A phenylalanine on a β-strand, with isoleucines and a valine for company, gave this site a greasy patch, while glutamates and lysines lay elsewhere on its surface. The target was a cell division protein from Aminobacterium, possibly a single domain of it, and the binder was a nanobody. Every structure and every effect on binding described here was computed, not measured.

The target's sequence: MISQEKRAIVLGKQLFVDLWSLEGFEGIVCENPSDIAGTYRELLEESIAFIIVEEQWFNELPDTYRKRFEKMQRPVWIPFPSLLLGRD

The starting nanobody: QVKLQESGGGLVQPGESLTLSCAVSVRLSDLIFMGWYRQAPGKQREMVASINAYGYIMYLDSVKGRFTVSRDNTKNTVKLQMNSLKPEDTAIYYCNAAQEGTGSIAEYWGQGTQVTVSS

In silico complex, binder last:
């Protein structure tokens, strides 16, 4: 089966987003997870199939947002660790 | 290209278990996301379980506690253990994978395997 290219947005703190931008990905920076309400509507854009989200940031979201995002069938949320920041 | 092949579907009675397996043609570490979706007749396809390359797991609420997703990096397989099956779990189950591209995601689907739980 031929792959289907899908649009993804990177979400997390500045450094996480900057590192993924080096790979060509568009990102949205949200330093404090509690401030997600100001960003949430941008993530609902129909063309976005995936959210690559900084894992620690995602785990610190208010429960109502995190549970909502985990239930979303579109976009699909992919938590990704900050391993690219020089951690083991 | 990534190829995905499901196996392990079948007909079972309520309360029984099945293990679905997905053979993956690349190293699992080359994928940023692997998941299981299902689609019942007349319904939209829905994700039931997912696992990323680093072990982060998510489940659909209705299967949490009954289904377990796992991976075997040495066999390049992703598995879905389905316990306490219910008629509502009847569906075609699809293996899904996502690979990082340049600025985008390459998504792949298997052909599906039928799971039928008699009512």
């Amino acid at each position: 089966m031929i792959s289907q290219e899908k649009r993804a947005i990177v979400l997390g703190k500045q450094l996480f987003v900057d590192l993924w931008s080096l790979e060509g990905f568009e990102g949205i920076v949200c330093e404090n997870p509690s401030d997600i309400a100001g960003t949430y509507r941008e993530l609902l854009e129909e063309s976005i199939a995936f959210i690559i989200v900084e894992e620690q940031w995602f785990n610190e979201l208010p429960d109502t947002y995190r549970k909502r995002f985990e239930k979303m069938q579109r976009p699909v949320w992919i938590p990704f660790p900050s391993l690219l920041l020089g951690r083991d | 290209q990534v190829k995905l092949q499901e196996s392990g579907g079948g007909l079972v009675q309520p309360g029984e278990s099945l293990t679905l397996s997905c053979a993956v043609s690349v190293r699992l570490s080359d994928l940023i996301f692997m998941g299981w979706y299902r689609q019942a007749p007349g319904k939209q396809r829905e994700m039931v379980a997912s696992i990323n390359a680093y072990g982060y797991i998510m489940y659909l609420d209705s299967v949490k506690g009954r289904f377990t997703v796992s991976r075997d990096n040495t066999k390049n397989t992703v598995k879905l253990q389905m316990n306490s099956l219910k008629p509502e779990d009847t569906a075609i189950y699809y293996c899904n994978a996502a690979q990082e591209g340049t600025g985008s995601i390459a998504e792949y689907w298997g052909q599906g395997t039928q799971v039928t739980v008699s009512s």

Numbering ran sequentially along each chain, not by an antibody scheme. Each candidate was made from the template, meaning the best design so far.

The first candidate carried Gly103→Asp and Tyr108→Phe in CDR3. The glycine had hydrogen-bonded, backbone to backbone, with target Glu23, and the tyrosine had rested on target Ser3. Upon these mutations, the complex was predicted to form less readily. Phe108 kept its contact, but Asp103 lost the bond and lay against target Gly24. An acid beside Glu23 may have been unwelcome.

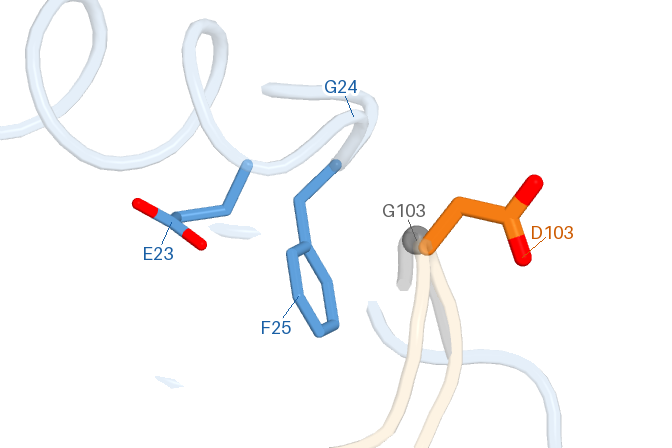
Gly103→Asp by target Glu23, Gly24 and Phe25, with the old residue gray, the new orange and the target blue. The close-ups each come from a single predicted structure, whose polar contacts are dashed; the text follows the consensus of the predictions, so the two can differ.

Next came Tyr54→Asp, Ser104→Met and Ala106→Pro. On the target, the tyrosine had touched Phe80 and Pro81, the serine had hydrogen-bonded to Glu5, and the alanine had grazed Ser3 and Gln4. Introduced together, these conserved the predicted affinity, and the template stayed. Met104 spread along target Glu5, Lys6 and Arg7, perhaps offsetting the lost bond and the approach of Asp54 to target Glu55.

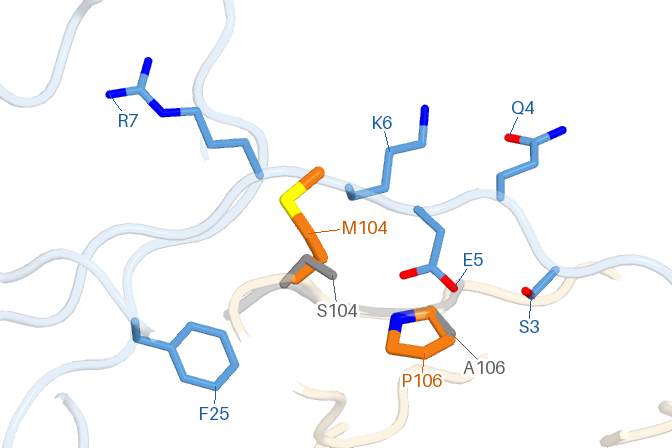
Ser104→Met and Ala106→Pro along target Ser3 to Arg7.

Tyr54→Leu and Gly103→Met revisited the tyrosine on target Phe80 and the glycine bonded to target Glu23. With these introduced, the computed affinity fell. Leu54 found packing, but Met103 lost the backbone bond, and binder Asn52 lost its bond to target Pro79. Both replacements of Gly103 had broken the same bond, suggesting that the loop needed glycine's flexibility.

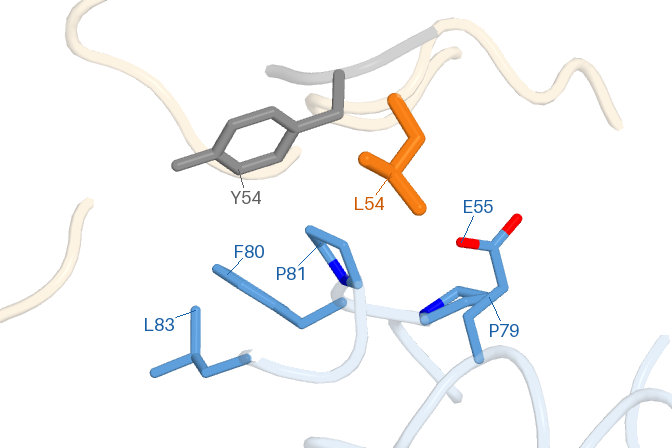
Tyr54→Leu among target Glu55, Pro79, Phe80 and Pro81.

Asn52→Tyr replaced that partner of the target's Pro79 backbone, while Gly101→Tyr replaced a residue skimming target Glu23 and Phe25. The predicted verdict was strongly destabilizing for binding. Tyr52 bonded instead to the backbone of target Trp77, and Tyr101 reached target Glu5. Other CDR3 contacts shifted, so the added rings may have crowded the fit.

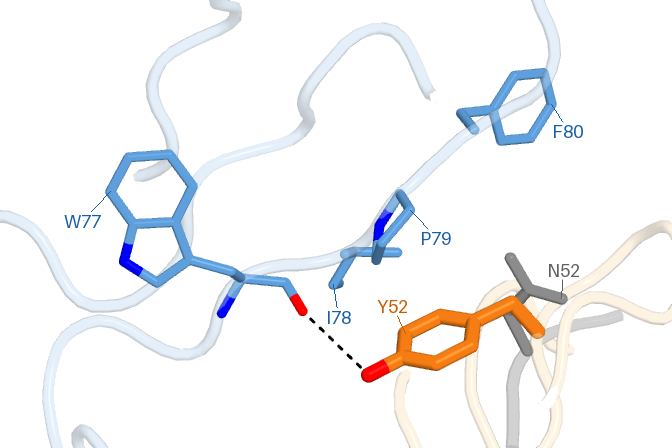
Asn52→Tyr beside target Trp77 to Phe80.

Ile105→Lys and Glu107→Tyr changed residues whose backbones paired with target Lys6 and Gln4. Both had leaned on target Phe50, and the glutamate had made a salt bridge with Lys6. According to the structural model, the pair greatly decreased binding. No reliable pose emerged. A charge on the greasy patch and the loss of the salt bridge were both plausible causes.

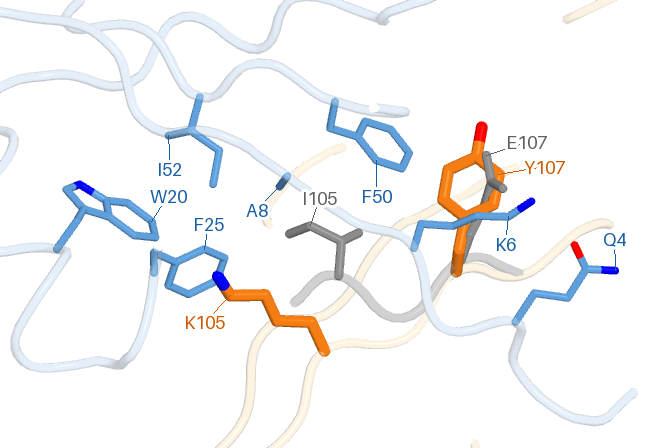
Ile105→Lys and Glu107→Tyr laid onto the template's pose, near target Gln4, Lys6 and Phe50.

Another candidate combined Asn52→Phe, Thr102→Asn and Ser104→Trp. The asparagine and serine had bonded to target Pro79 and Glu5, and the threonine had brushed target Glu23. Upon these changes, the modelled complex formed less readily. Both hydrogen bonds gave way to packing, and CDR1 contacts rearranged. Again a ring at position 52 may have been too bulky, though it was not tested alone.

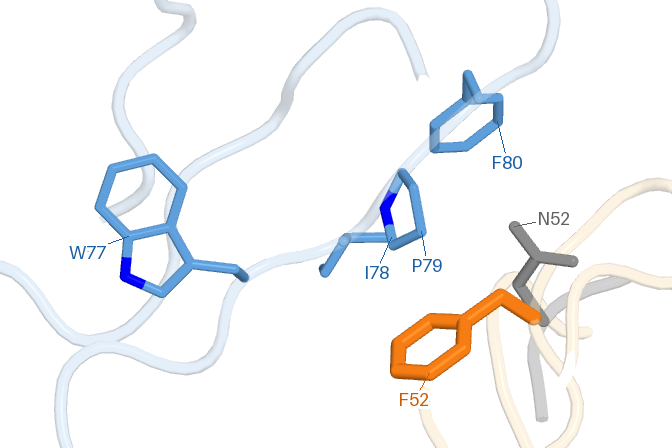
Asn52→Phe by target Ile78 and Pro79.

Phe33→Leu, Tyr54→Leu and Ile105→Tyr altered hydrophobic contacts with the target: Val76 and Ile78 for the first, Phe80 and Pro81 for the second, Phe25 and Phe50 for the third. In the binder, they gave a severely compromised predicted affinity. The nanobody could not be placed with confidence. My suspicion fell on Tyr105, a large ring where a compact, branched side chain had sat.

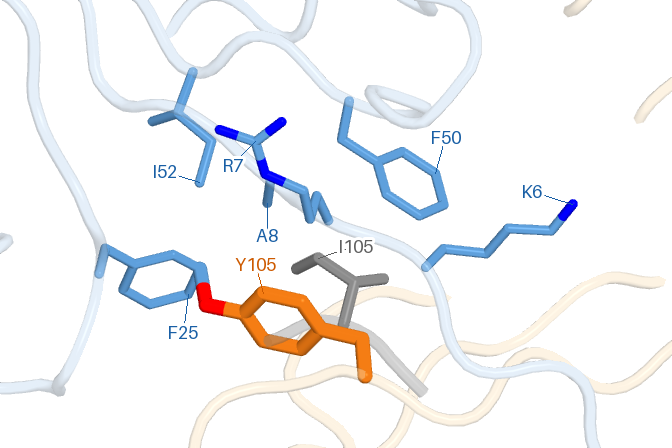
Ile105→Tyr with target Lys6, Phe25, Phe50 and Ile52.

Tyr54→Gly removed the ring from target Phe80 and Pro81, and Glu100→Leu replaced an acid lying on target Trp20 and Phe25, close to Glu23. With both introduced, the expected affinity held steady, and neither was kept. Leu100 retained the aromatic contacts without the like charge, while binder Ile32 and Ala53 met Phe80, possibly covering for the missing ring.

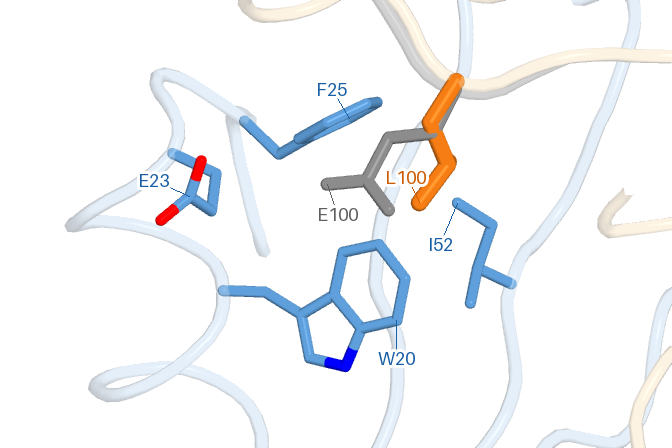
Glu100→Leu near target Trp20, Glu23 and Phe25.

Ile32→Ala shortened a side chain on target Ile78, and Tyr54→Trp enlarged the ring on target Phe80 and Pro81. The computed verdict was neutral, leaving the template in place. Trp54 kept the same partners, and Ala32 touched Phe80. The salt bridge from binder Glu107 disappeared, hinting that it was not essential by itself.

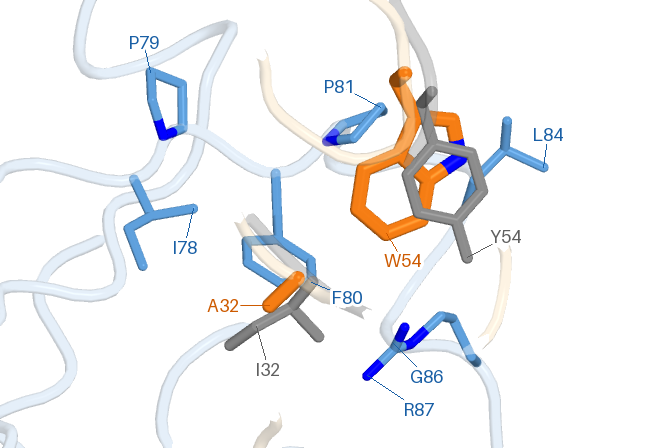
Tyr54→Trp and Ile32→Ala by target Ile78, Phe80 and Pro81.

Then came Met58→Lys, Gly101→Arg and Thr102→Arg. The methionine had lain against target Glu70, and the other two had hovered near target Glu23. According to the model, these mutations increased binding, and this candidate became the template. Lys58 stayed on Glu70 and added a hydrogen bond to the backbone of target Trp77. Arg102 bonded to the backbone of target Leu22 and settled against Glu23 and Gly24, whereas Arg101 hardly engaged. Long, positive hydrogen-bond donors probably suited these acidic neighborhoods.

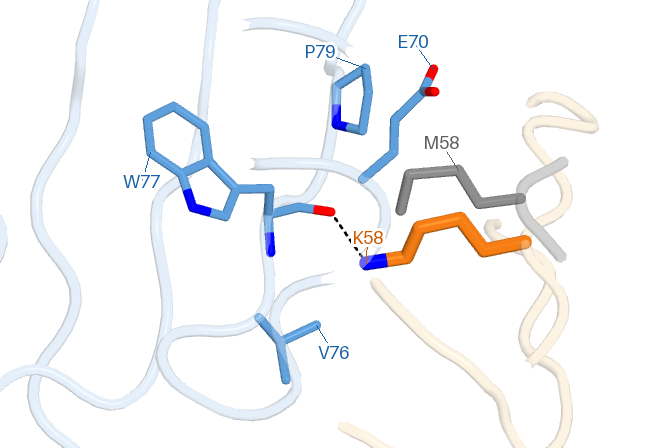
Met58→Lys beside target Glu70 and Trp77.

On this template, Glu107→Lys reversed the charge facing target Lys6, and Tyr108→His changed the ring on target Ser3. Upon these mutations, the complex was predicted to form less readily. The nanobody adopted a different pose, with Lys107 just reaching target Leu22 and His108 lacking a steady partner. Repulsion from Lys6 may have undone the backbone pairing.

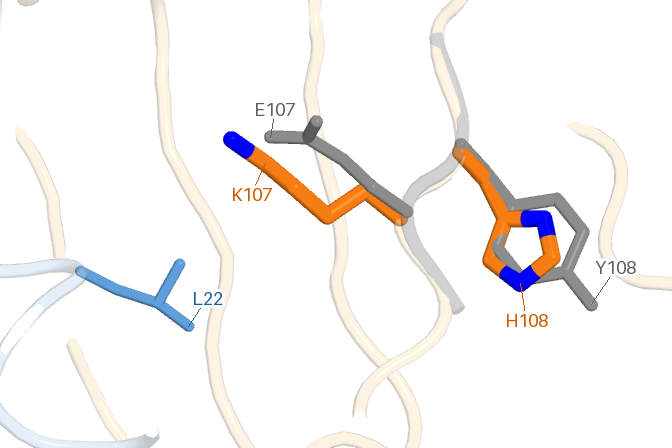
Glu107→Lys and Tyr108→His near target Leu22, with the template laid onto the new pose.

Phe33→Leu, Tyr54→Gly and Arg101→Gly trimmed the ring on target Val76 and Ile78, the ring on target Phe80, and an arginine loosely near target Glu23. Together they conserved the modelled affinity and were not carried forward. Leu33 still touched Ile78, while the glycines made only glancing contact. Arg101 therefore seemed to have contributed little to the earlier gain.

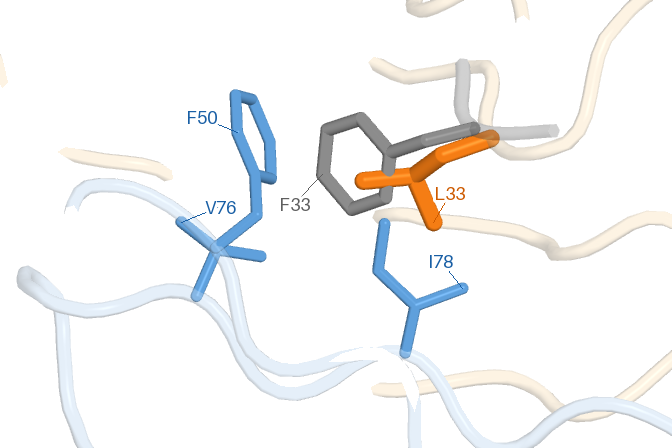
Phe33→Leu among target Phe50, Val76 and Ile78.

Phe33→Gln and Asn52→Thr changed that same ring on target Val76 and Ile78, along with the asparagine bonded to target Pro79. With these introduced, the predicted affinity rose, making this the new template. Gln33 kept Ile78, Thr52 scarcely reached the target, and binder Tyr56 regained an earlier contact with target Glu55. The contacts did not really explain the gain, but the asparagine's bond was evidently dispensable.

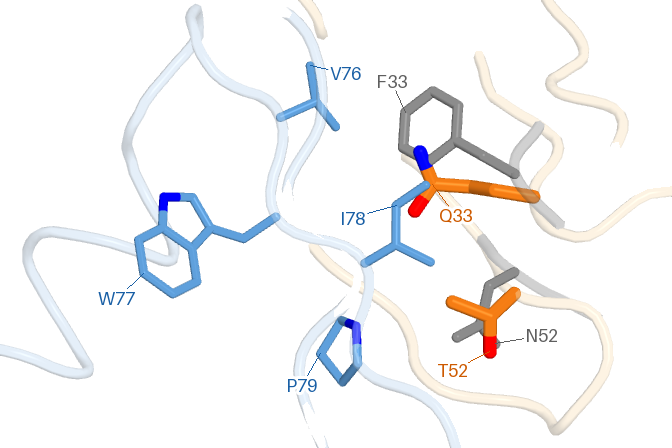
Phe33→Gln and Asn52→Thr along target Val76 to Pro79.

Ile57→Thr changed a residue with no lasting target contact, and Ser104→Thr changed the partner of target Glu5. The predicted verdict was neutral, so the template stood. Thr57 remained uninvolved, and Thr104 preserved the hydrogen bond, presumably through its own hydroxyl.

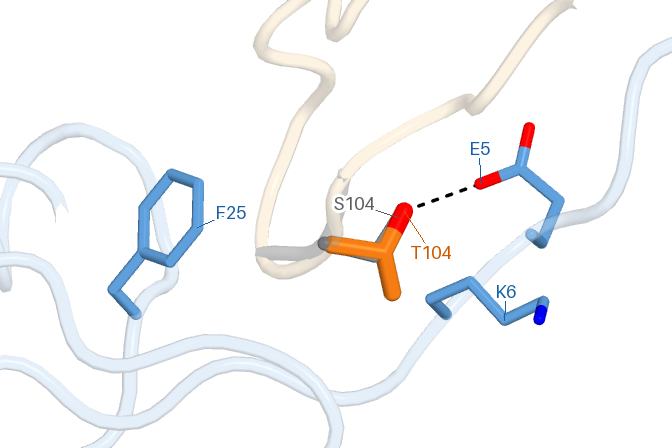
Ser104→Thr by target Glu5, Lys6 and Phe25.

Thr52→Ile, Ile105→Asp and Glu107→Trp replaced a residue at the fringe of target Ile78 and Pro79, plus the backbone-paired residues over target Phe50. According to the model, binding decreased sharply. There was no trustworthy pose to inspect, but burying an aspartate against a phenylalanine would be costly. Every candidate that replaced Ile105 had suffered badly, although always alongside other mutations.

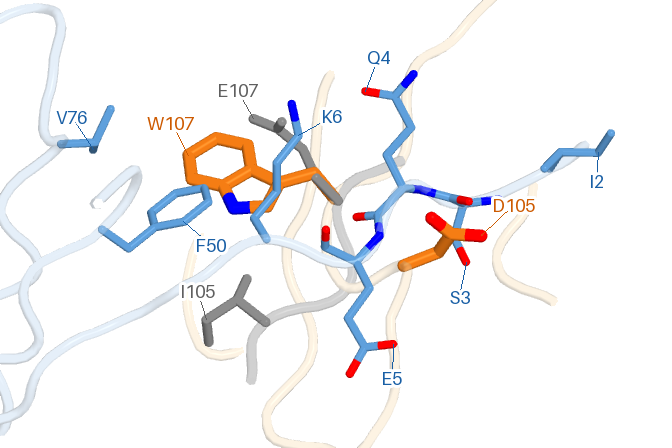
Glu107→Trp and Ile105→Asp laid onto the template's pose, near target Gln4, Lys6 and Phe50.

Ala53→Val, Glu100→Leu and Ser104→Thr came together. The alanine had lacked a steady partner, the glutamate had touched target Trp20 and Phe25, and the serine had bonded to target Glu5. Upon these changes, the modelled complex formed about as readily, and none was adopted. Leu100 kept Trp20 but lost Phe25, perhaps cancelling any relief from removing an acid near target Glu23.

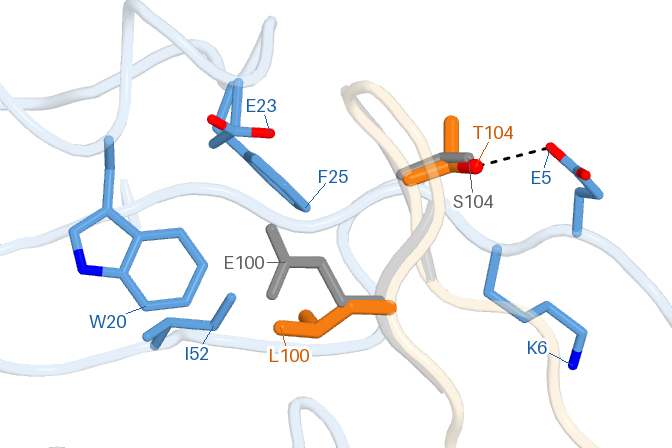
Glu100→Leu and Ser104→Thr with target Glu5, Trp20, Glu23 and Phe25.

Ala98→Leu enlarged a side chain on target Phe50, accompanied by Ser104→Thr at target Glu5. Introduced into the binder, they left the predicted affinity conserved and the template unchanged. Leu98 touched Phe50, but binder Glu107 no longer did, so the extra bulk may simply have traded one contact for another.

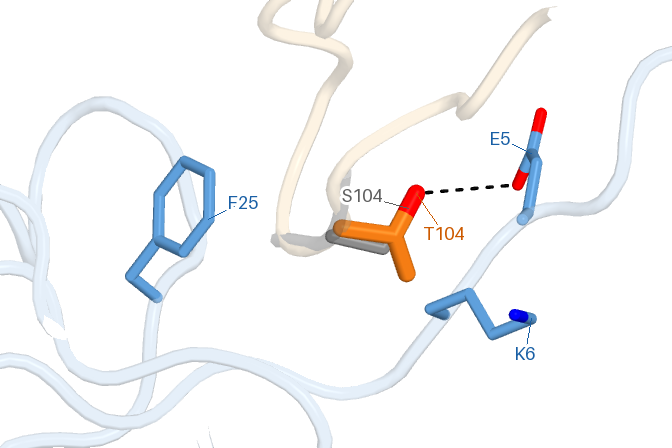
Ser104→Thr near target Glu5 and Lys6.

Ala53→Val and Ser104→Thr were also tried as a pair, changing the idle alanine and the serine bonded to target Glu5. With these introduced, the computed affinity held steady, and the template was retained. Val53 only grazed target Phe80 and Thr104 kept the bond, apparently adding little that was new.

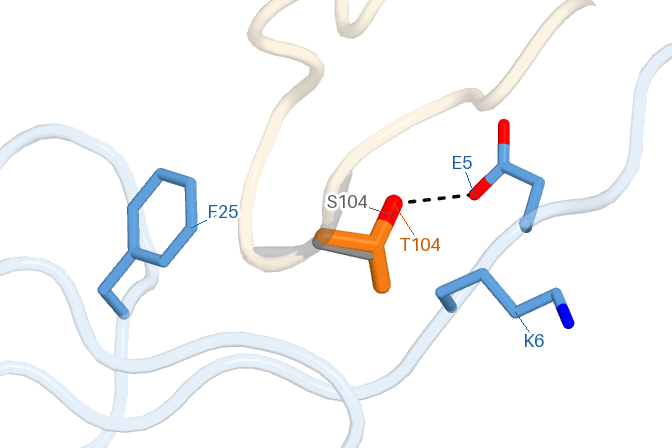
Ser104→Thr beside target Glu5, Lys6 and Phe25.

The best design overall thus carried Phe33→Gln, Asn52→Thr, Met58→Lys, Gly101→Arg and Thr102→Arg. It was predicted to bind better than the starting nanobody, through a confidently modelled interface.

Its sequence: QVKLQESGGGLVQPGESLTLSCAVSVRLSDLIQMGWYRQAPGKQREMVASITAYGYIKYLDSVKGRFTVSRDNTKNTVKLQMNSLKPEDTAIYYCNAAQERRGSIAEYWGQGTQVTVSS

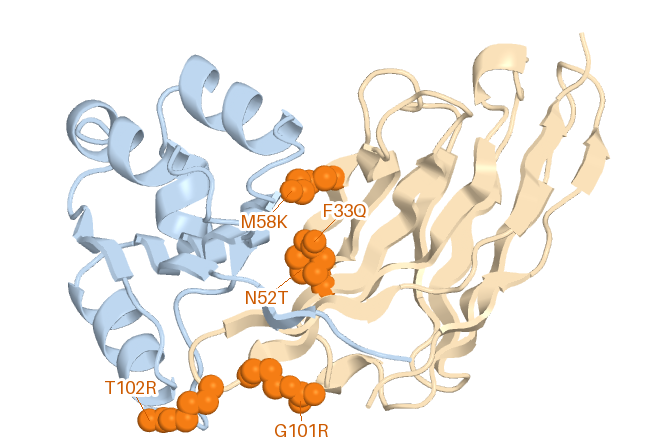
The final complex, target pale blue and binder pale orange, with side chains that differ from the start as orange spheres.

So what did this target want? The predictions favored a CDR3 paired with the target's backbone at Gln4 and Lys6, with hydrophobic Ile105 over target Phe50, acidic Glu107 by target Lys6, and glycine at 103. They favored long, basic donors at binder positions 58 and 102, introduced together, and glutamine at 33 combined with a small threonine at 52. Binder positions 54, 100 and 104 tolerated variety. The things to avoid, each inferred from combined mutations, were a charge or a ring at 105, a positive or aromatic residue at 107, a side chain at 103, and a ring at 52.